# Reading a nanobody's interface with a MORN repeat protein

The target, a MORN repeat variant from Mucilaginibacter: MKFIYTTFLIFVYCNSFGQKIPDYGLHKVRITDTDRTILAEIIPVNSNPDVQSTLTYYWYATNKVHTLQGGFSGRLLNGAYIETYLNHNNRTQGTFKKGLKDGTWKDWDEHGNLIQVVNWRNGIRSGIFSFFNPDGSLKESGEYRKNELDGPVVFHESRDSSRKIYYNNGKALEGKPRSLFDKVNIFKKKPKPGKGHA

The starting nanobody, numbered sequentially like the target: QVQLVESGGGLVQPGGSLRLSCAASGFPIGHYAVGWYRQAPGKQRELVARFAEGRPPKYADSVKGRFTISGDNAKNTVYLQMNSLKPEDTAVYYCNAGDRGEPGDDLAGEYWGQGTQVTVSS

Computed backbone of the complex, before any changes:
């Protein structure tokens, strides 16, 4: 229930008569599929963007969510996105921003166990990711930069064993990146016989 | 860049079996939805099977009970085990990978392999 005091009146006048306040029923869709239920928010009316040819857009039309790289032909998803299994357990949860995945995305298996957490920024994997075993223990973690693995990725092979693989722009390295001392060697550069490794 | 390489196709008699492999590089395959599509000469490309770790696999009705999709994250590889092969299974089989989130009913992901031929002939 809104206040009708002076504060509310000032806010109402400042927002002008043309302010669009979406009716949640008009901008929310529910889709029941054979294996899941989708609750999603969609862009109100306008669809106008300069699409980027390499990005995958999510959009709604004819009671379905569609995807297309570099385009769309319906109403872009925008806001909260929730998938549930038919047993009502969470399946996927995240946010869309004008058809592009944005923010933290979580996925679960049918038994309610978290499978992964991945961060997105404007349709691009960016930031920390974590992948989990069915028992809830961490299986793998690392960082994406512009859709590609970057830096150390830690694989937990068992409770007592883990390993790291270092990535640069999606390519696995043979070893650790060179140390800062190796990069700034002030004495001389060492010639390497044949092909070295880090 | 993401690269997908299929292998394991070939010529087989009806009733036989093949196992296709899709080896990925440039990303950990278990973080993606990965699937197999096939295209026979003169036909549209169609979904065969799609897999995302922790979720039930999807299969085309024509292959249910005969084909099994699975993944091996340690080898960064997805497999399609094809049993009880029929002449209508003859096609080029393509590995496909895309962002998680099942596309509605009709769209594949953005990464494709070059394909491997499967021929089932009596």
């Amino acid at each position: 229930m809104k206040f009708i005091y002076t504060t509310f009146l000032i806010f109402v006048y400042c927002n002008s008569f043309g302010q669009k306040i979406p009716d949640y029923g008009l901008h929310k869709v529910r889709i029941t599929d054979t294996d899941r239920t989708i609750l999603a928010e969609i862009i109100p009316v306008n669809s106008n963007p300069d699409v980027q040819s390499t990005l995958t857009y999510y959009w709604y039309a004819t009671n379905k969510v569609h995807t297309l790289q570099g385009g769309f032909s319906g109403r872009l998803l925008n806001g909260a996105y929730i998938e549930t299994y038919l047993n009502h357990n969470n399946r996927t949860q995240g946010t869309f921003k004008k058809g592009l995945k944005d923010g933290t995305w979580k996925d679960w298996d049918e038994h309610g166990n978290l499978i992964q957490v991945v961060n997105w920024r404007n349709g691009i994997r960016s930031g920390i990711f974590s992948f989990f075993n069915p028992d809830g223990s961490l299986k793998e973690s690392g960082e994406y930069r512009k859709n590609e693995l970057d830096g150390p990725v830690v694989f937990h092979e068992s409770r007592d064993s883990s390993r790291k693989i270092y990535y640069n722009n999606g390519k696995a390295l043979e070893g650790k990146p060179r140390s800062l001392f190796d990069k700034v060697n002030i004495f001389k550069k060492k010639p390497k016989p044949g092909k070295g490794h880090a | 860049q993401v690269q997908l390489v299929e292998s394991g196709g070939g010529l087989v008699q009806p009733g036989g079996s093949l196992r296709l492999s899709c080896a990925a590089s440039g990303f950990p395959i278990g973080h993606y939805a990965v699937g197999w599509y096939r295209q026979a000469p003169g036909k549209q490309r169609e979904l065969v099977a799609r897999f995302a770790e922790g979720r039930p696999p999807k299969y085309a009705d024509s292959v249910k009970g005969r084909f099994t999709i699975s993944g091996d994250n340690a080898k960064n590889t997805v497999y399609l085990q094809m049993n009880s092969l029929k002449p209508e299974d003859t096609a080029v089989y393509y590995c496909n990978a895309g962002d998680r989130g099942e596309p509605g009913d009709d769209l594949a992901g953005e990464y494709w392999g070059q394909g491997t031929q499967v021929t089932v002939s009596s």

Every structure and binding effect here is computed; none is measured.

## CDR1, CDR2 and the target's strands

Q: Tell me if the nanobody replacements H to S at position 31 and R to E at position 55 compromise predicted binding.

A: Yes, severely, and the mutant finds no reliable pose. In the parent sequence, H31 rests on target F129 and F131 and hydrogen-bonds to Y144, while R55 salt-bridges target D107. Serine probably cannot fill that aromatic patch, and glutamate would face its own charge.

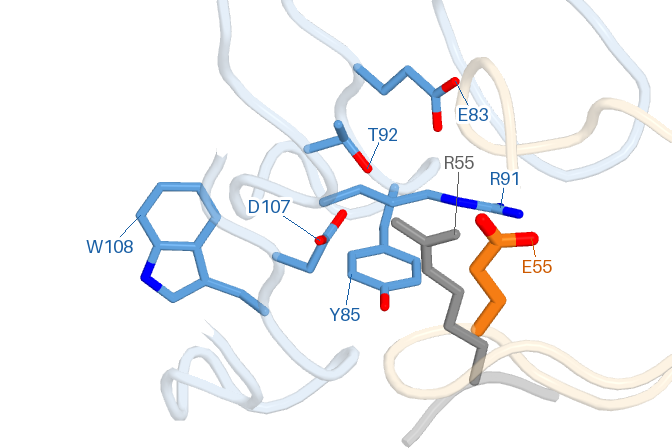
R to E at position 55, overlaid on the parent pose near target R91, T92 and D107, with the old side chain gray, the new orange and target residues blue. The close-ups each come from a single predicted structure, whose polar contacts are dashed; a bond that most other predictions lack is treated as absent in the text.

Q: Is predicted binding lower or higher after Y to G at position 32, G to V at position 54 and E to Y at position 102?

A: Lower, with no dependable pose. Binder residues 54 and 102 only graze the target beforehand, but Y32 lies against target R125 and hydrogen-bonds to it. Removing that ring is a plausible cause.

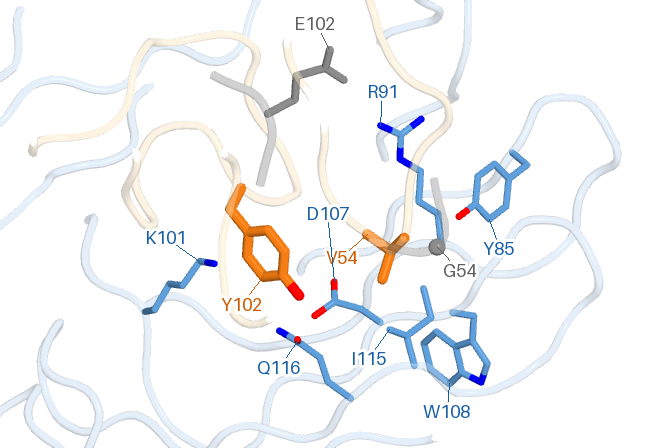
G to V at position 54 and E to Y at position 102, overlaid on the parent pose near target Y85, K101 and I115.

Q: Categorise H to T at position 31 with R to F at position 100: predicted to enhance affinity, reduce it, or neither?

A: Strongly affinity-reducing in the prediction, and the pose is uncertain. Binder R100 previously leans on target Q116. Threonine, like serine, lacks the ring that H31 offers the target's aromatics.

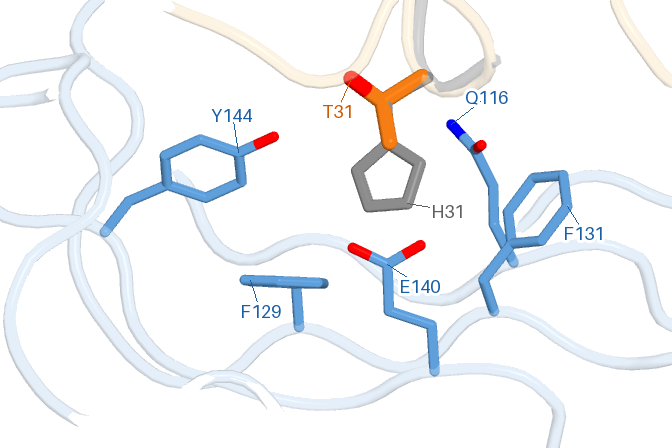
H to T at position 31, overlaid on the parent pose beside target F129, F131 and Y144.

Q: Tell me if G to D at position 26 and P to Y at position 28 compromise predicted binding.

A: No, it is essentially intact. Binder residue 26 skims target G170 either way. P28 sits against target L149, whereas tyrosine only brushes it and E140, suggesting a tolerant edge. The parent sequence stays.

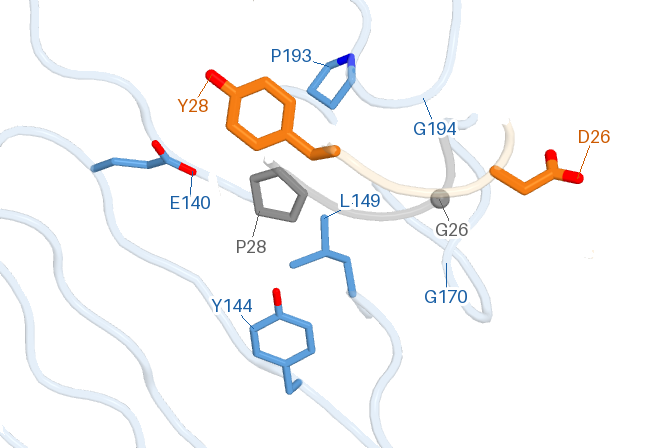
G to D at position 26 and P to Y at position 28, near target E140, L149 and G170.

Q: Is modelled binding lower or higher after K to N at position 58 and D to S at position 106?

A: Neither; essentially the same. Neither new side chain holds the target. The pose shifts, bringing binder P28 onto target Y167 and binder R100 onto target F131, while R55 stops resting on target R91. The mutant is not kept.

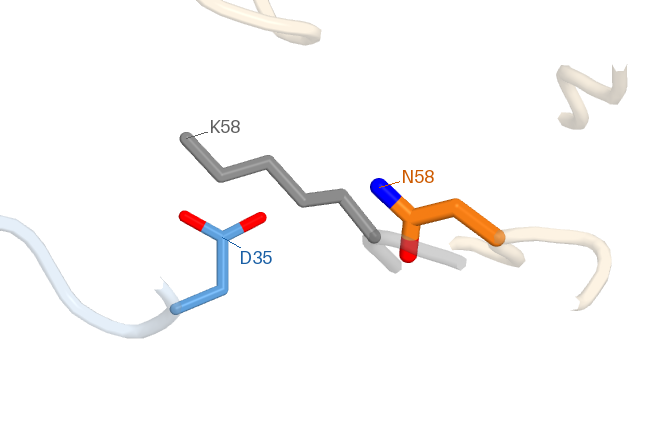
K to N at position 58, near target D35.

Q: Categorise the predicted effect of G to N at position 26, H to N at position 31 and P to H at position 56.

A: Strongly affinity-reducing, without a trustworthy pose. Binder G26 and P56 hardly meet the target, so suspicion falls on H31: asparagine can hydrogen-bond but has no aromatic face. Still, H31 is never replaced alone.

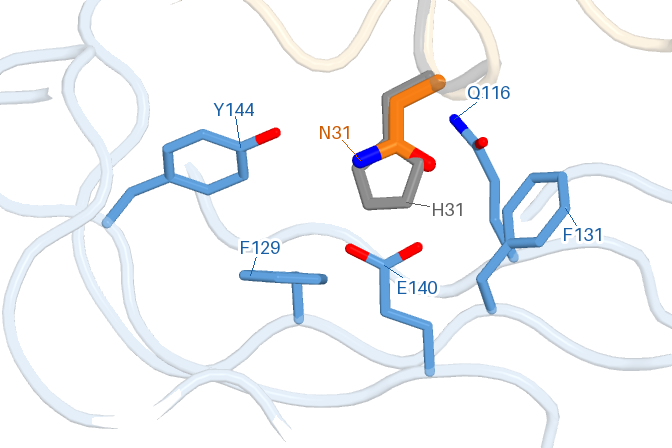
H to N at position 31, overlaid on the parent pose beside target F129, F131 and Y144.

## The CDR1 flank and the CDR3 loop

Q: Tell me if G to R at position 30, L to G at position 107 and E to D at position 110 compromise predicted binding.

A: They don't; they strengthen it greatly, and all three enter the parent sequence. Where glycine barely reaches the target, R30 lies against F155 and salt-bridges E140. Binder D110, unlike the glutamate, pairs with target R125. G107 gives up leucine's hold on target H66 and T67, but the backbone of binder A108 now hydrogen-bonds to T67. The new charge pairs may explain the gain.

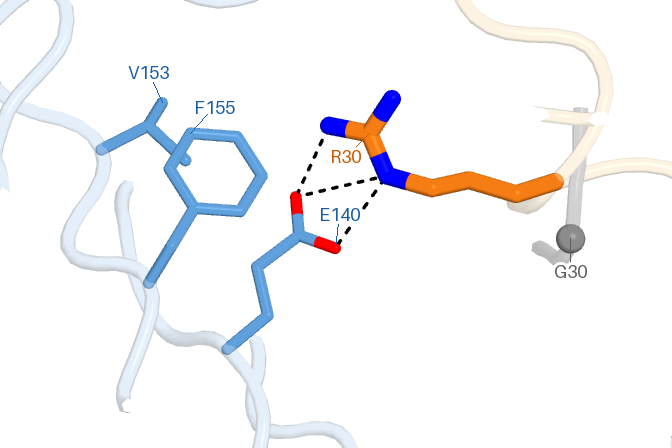
G to R at position 30, beside target E140, V153 and F155.

Q: Is predicted binding lower or higher after R to Y at position 30 and A to L at position 108?

A: Lower. Binder Y30 touches target F131 and K139 and hydrogen-bonds to E140, but loses the salt bridge and F155. L108 loses the backbone bond to target T67. Either loss could matter.

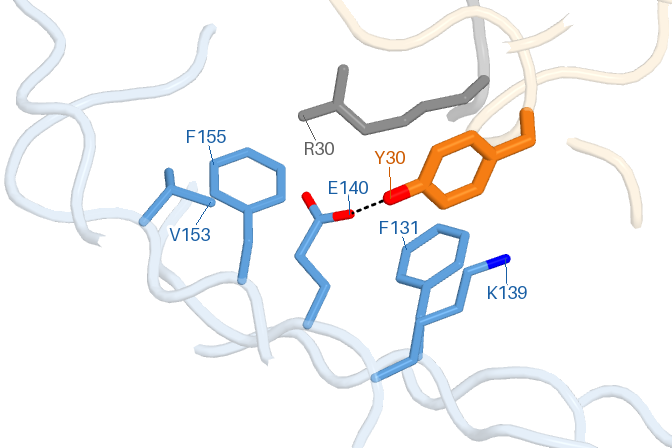
R to Y at position 30, among target F131, K139, E140 and F155.

Q: Categorise the predicted effect of G to E at position 101 with Y to K at position 111.

A: Affinity-reducing. Binder E101 only grazes target K101, forming no salt bridge, and K111 loses tyrosine's light touch on target N147. Binder R100 and A108 let go of target Q116 and T67, so CDR3 may need glycine's flexibility here.

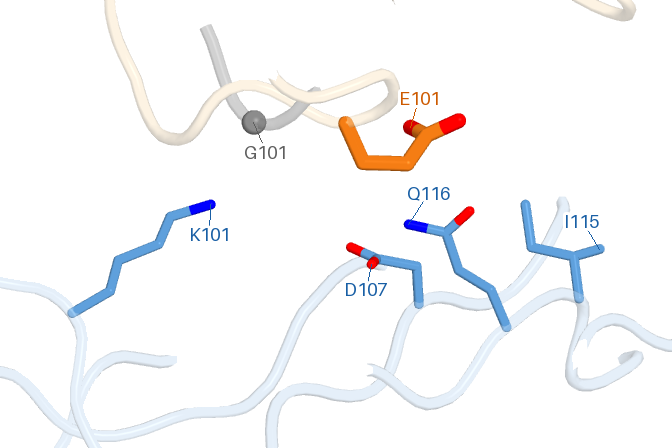
G to E at position 101, near target K101, D107 and Q116.

Q: Tell me if G to N at position 26 and R to K at position 30 compromise predicted binding.

A: Yes, heavily. Binder N26 stays peripheral, near target G170 and K171. K30 keeps the salt bridge to target E140 but not the contact with F155, and H31 stops leaning on target Y144. Arginine's broad, flat tip may matter beyond its charge, though N26 could share the blame.

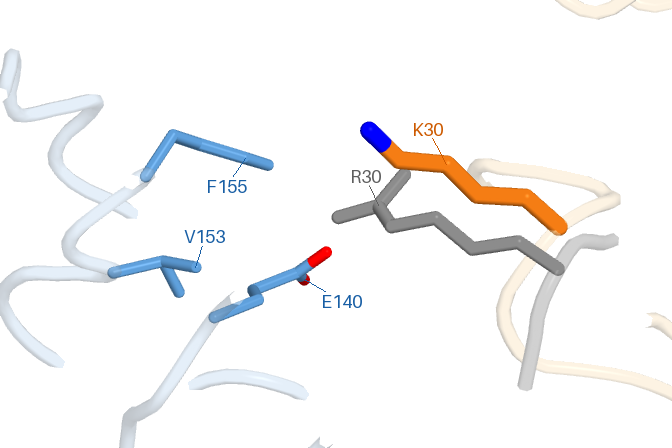
R to K at position 30, beside target E140 and F155.

## CDR2 and the length of CDR3

Q: Is modelled binding lower or higher after E to P at position 53 and G to K at position 54?

A: Much lower, and no convincing pose emerges. Binder G54 only skirts target D109 and I115, but E53 salt-bridges target K139. Proline removes that charge and may also distort CDR2.

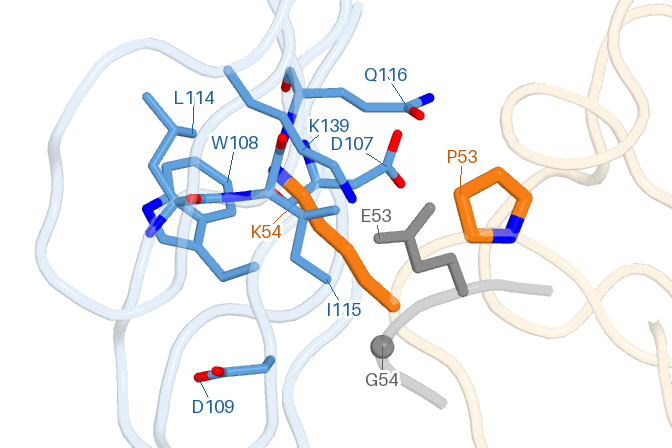
E to P at position 53 and G to K at position 54, overlaid on the parent pose near target D109, I115 and K139.

Q: Categorise the predicted effect of E to Y at position 53 with D to S at position 99.

A: Affinity-neutral, so the parent sequence stands. Salt bridges to target K139 and K101 disappear, but binder Y53 covers target I115 and F131 and hydrogen-bonds to the F132 backbone, perhaps compensating. Binder S99 still rests on target W120.

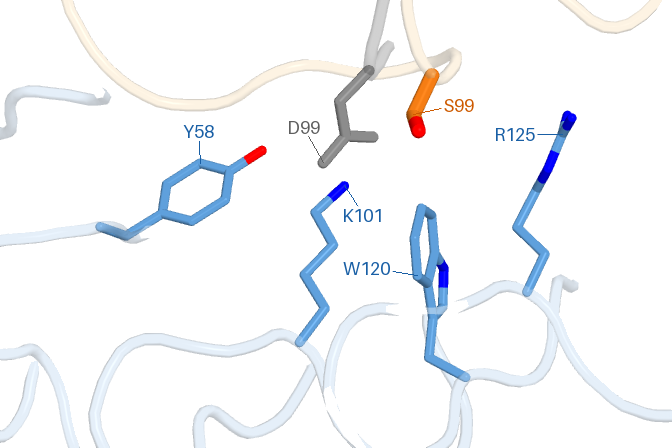
D to S at position 99, near target K101, W120 and R125.

Q: Tell me if G to L at position 109 and Y to R at position 111 compromise predicted binding.

A: No, it holds about level, and neither is kept. Binder L109 gains only a glancing touch on target Q69, and R111 loses one on N147. Both seem marginal to the interface.

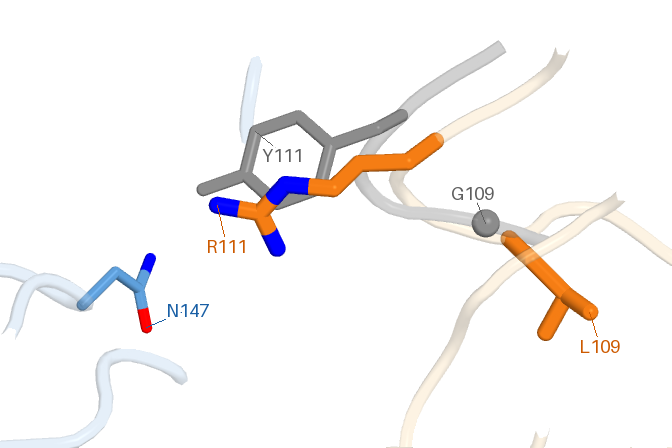
G to L at position 109 and Y to R at position 111, with target N147.

Q: Is predicted binding lower or higher after G to R at position 54 and E to G at position 102?

A: Higher, and both join the parent sequence. Binder R54 turns faint contact into a salt bridge with target D109, hydrogen bonds to the L114 and F132 backbones, and packing on I115 and P134. Arginine's length and several donors seem well suited. Binder G102 trades glutamate's contact with target Y58 for a backbone bond to target D107, and neighbouring P103 settles on target F96.

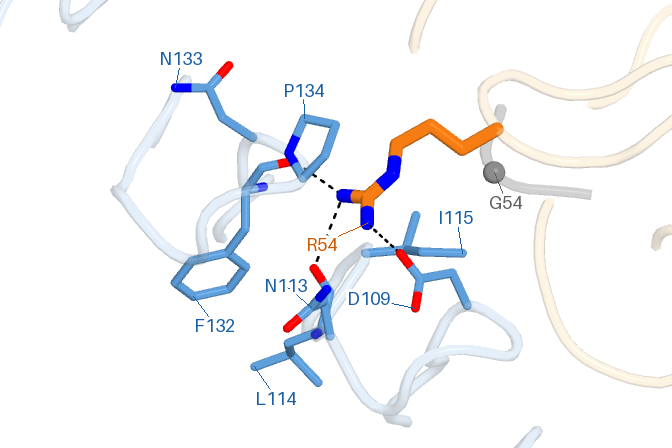
G to R at position 54, among target D109, L114, I115, F132 and P134.

Q: Categorise the predicted effect of P to V at position 28 with R to Y at position 55.

A: Affinity-neutral, and not carried forward. Binder V28 keeps target L149. Y55 swaps the salt bridge with target D107 for a hydrogen bond, rests on I115 and removes a positive charge beside R91. Binder D105 also pairs with target R36, so gains and losses may balance.

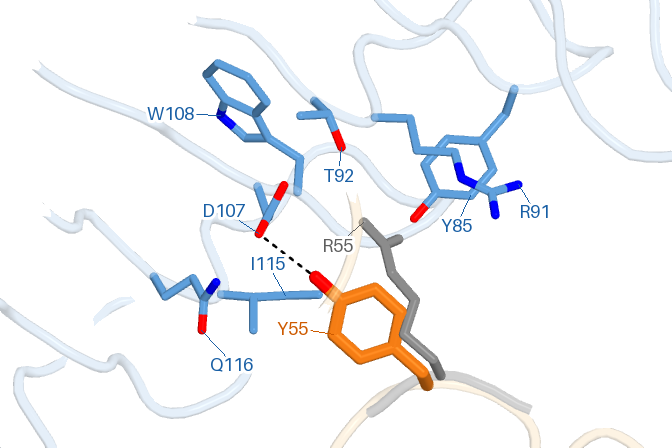
R to Y at position 55, near target R91, D107 and I115.

Q: Tell me if D to N at position 106 and G to L at position 107 compromise predicted binding.

A: They don't; they strengthen it, and the parent sequence takes both. Binder N106 still touches target R36, without aspartate's salt bridge. L107 returns, covering target V65, H66 and T67 where glycine hardly touches. That packing probably outweighs the lost charge pair, hinting that the earlier glycine was carried by its companion replacements.

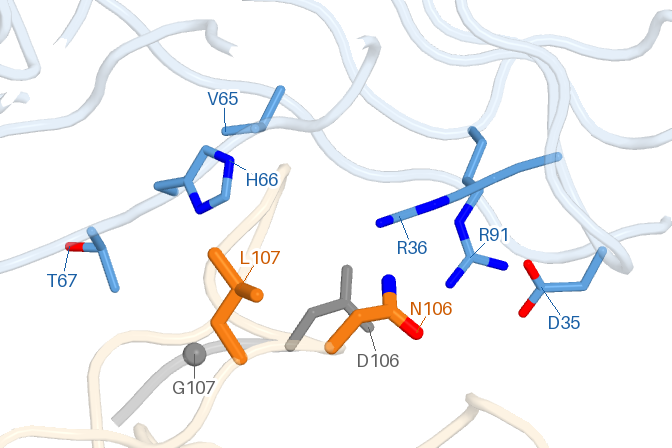
D to N at position 106 and G to L at position 107, near target R36, V65, H66 and T67.

Q: Is modelled binding lower or higher after R to I at position 100 and G to K at position 102?

A: Lower. Binder I100 touches target Q116 but cannot keep arginine's hydrogen bond. K102 reaches target Y58, while the backbone bonds from binder residues 102 and 101 to target T92 and K101 vanish. The loop plausibly fits best with both glycines.

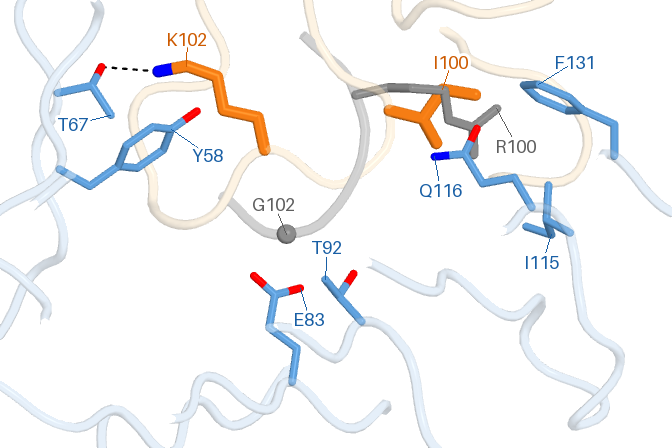
R to I at position 100 and G to K at position 102, near target Y58, T92 and Q116.

## The whole interface

The best design is the mutant that adds N106 and L107, also carrying R30, R54, G102 and D110. It is predicted to bind far better than the start, with a confidently modelled interface.

Its sequence: QVQLVESGGGLVQPGGSLRLSCAASGFPIRHYAVGWYRQAPGKQRELVARFAERRPPKYADSVKGRFTISGDNAKNTVYLQMNSLKPEDTAVYYCNAGDRGGPGDNLAGDYWGQGTQVTVSS

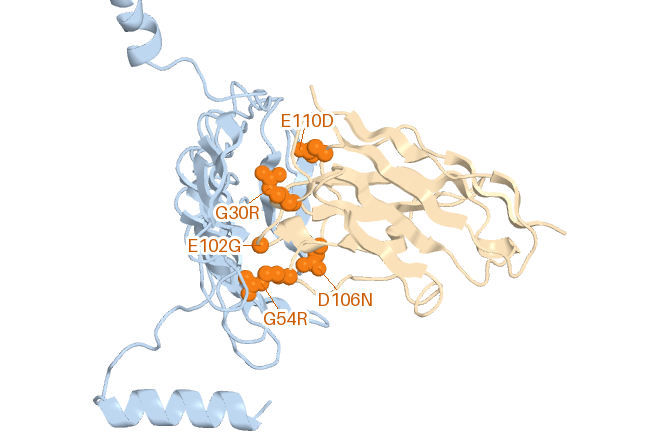
The final complex, target pale blue and binder pale orange, with side chains that differ from the start as orange spheres.

The predictions favor arginines that combine a salt bridge with packing: binder R30 at target E140 and F155, and binder R54 at target D109 and I115. They favor rings at binder H31, against target F129, F131 and Y144, and at Y32, against target R125. Binder positions 53 and 55 suit charges complementary to target K139 and D107, though tyrosine is tolerated at either.

In CDR3, they favor hydrogen bonding from R100 to target Q116, glycines at 101 and 102, and leucine at 107 over target V65 to T67. Binder positions 28, 58 and 109 appear forgiving.

They disfavor small polar residues at binder position 31, glycine at 32, lysine or tyrosine at 30, proline at 53 and glutamate at 55. Because replacements always come in groups, each of these preferences remains an inference.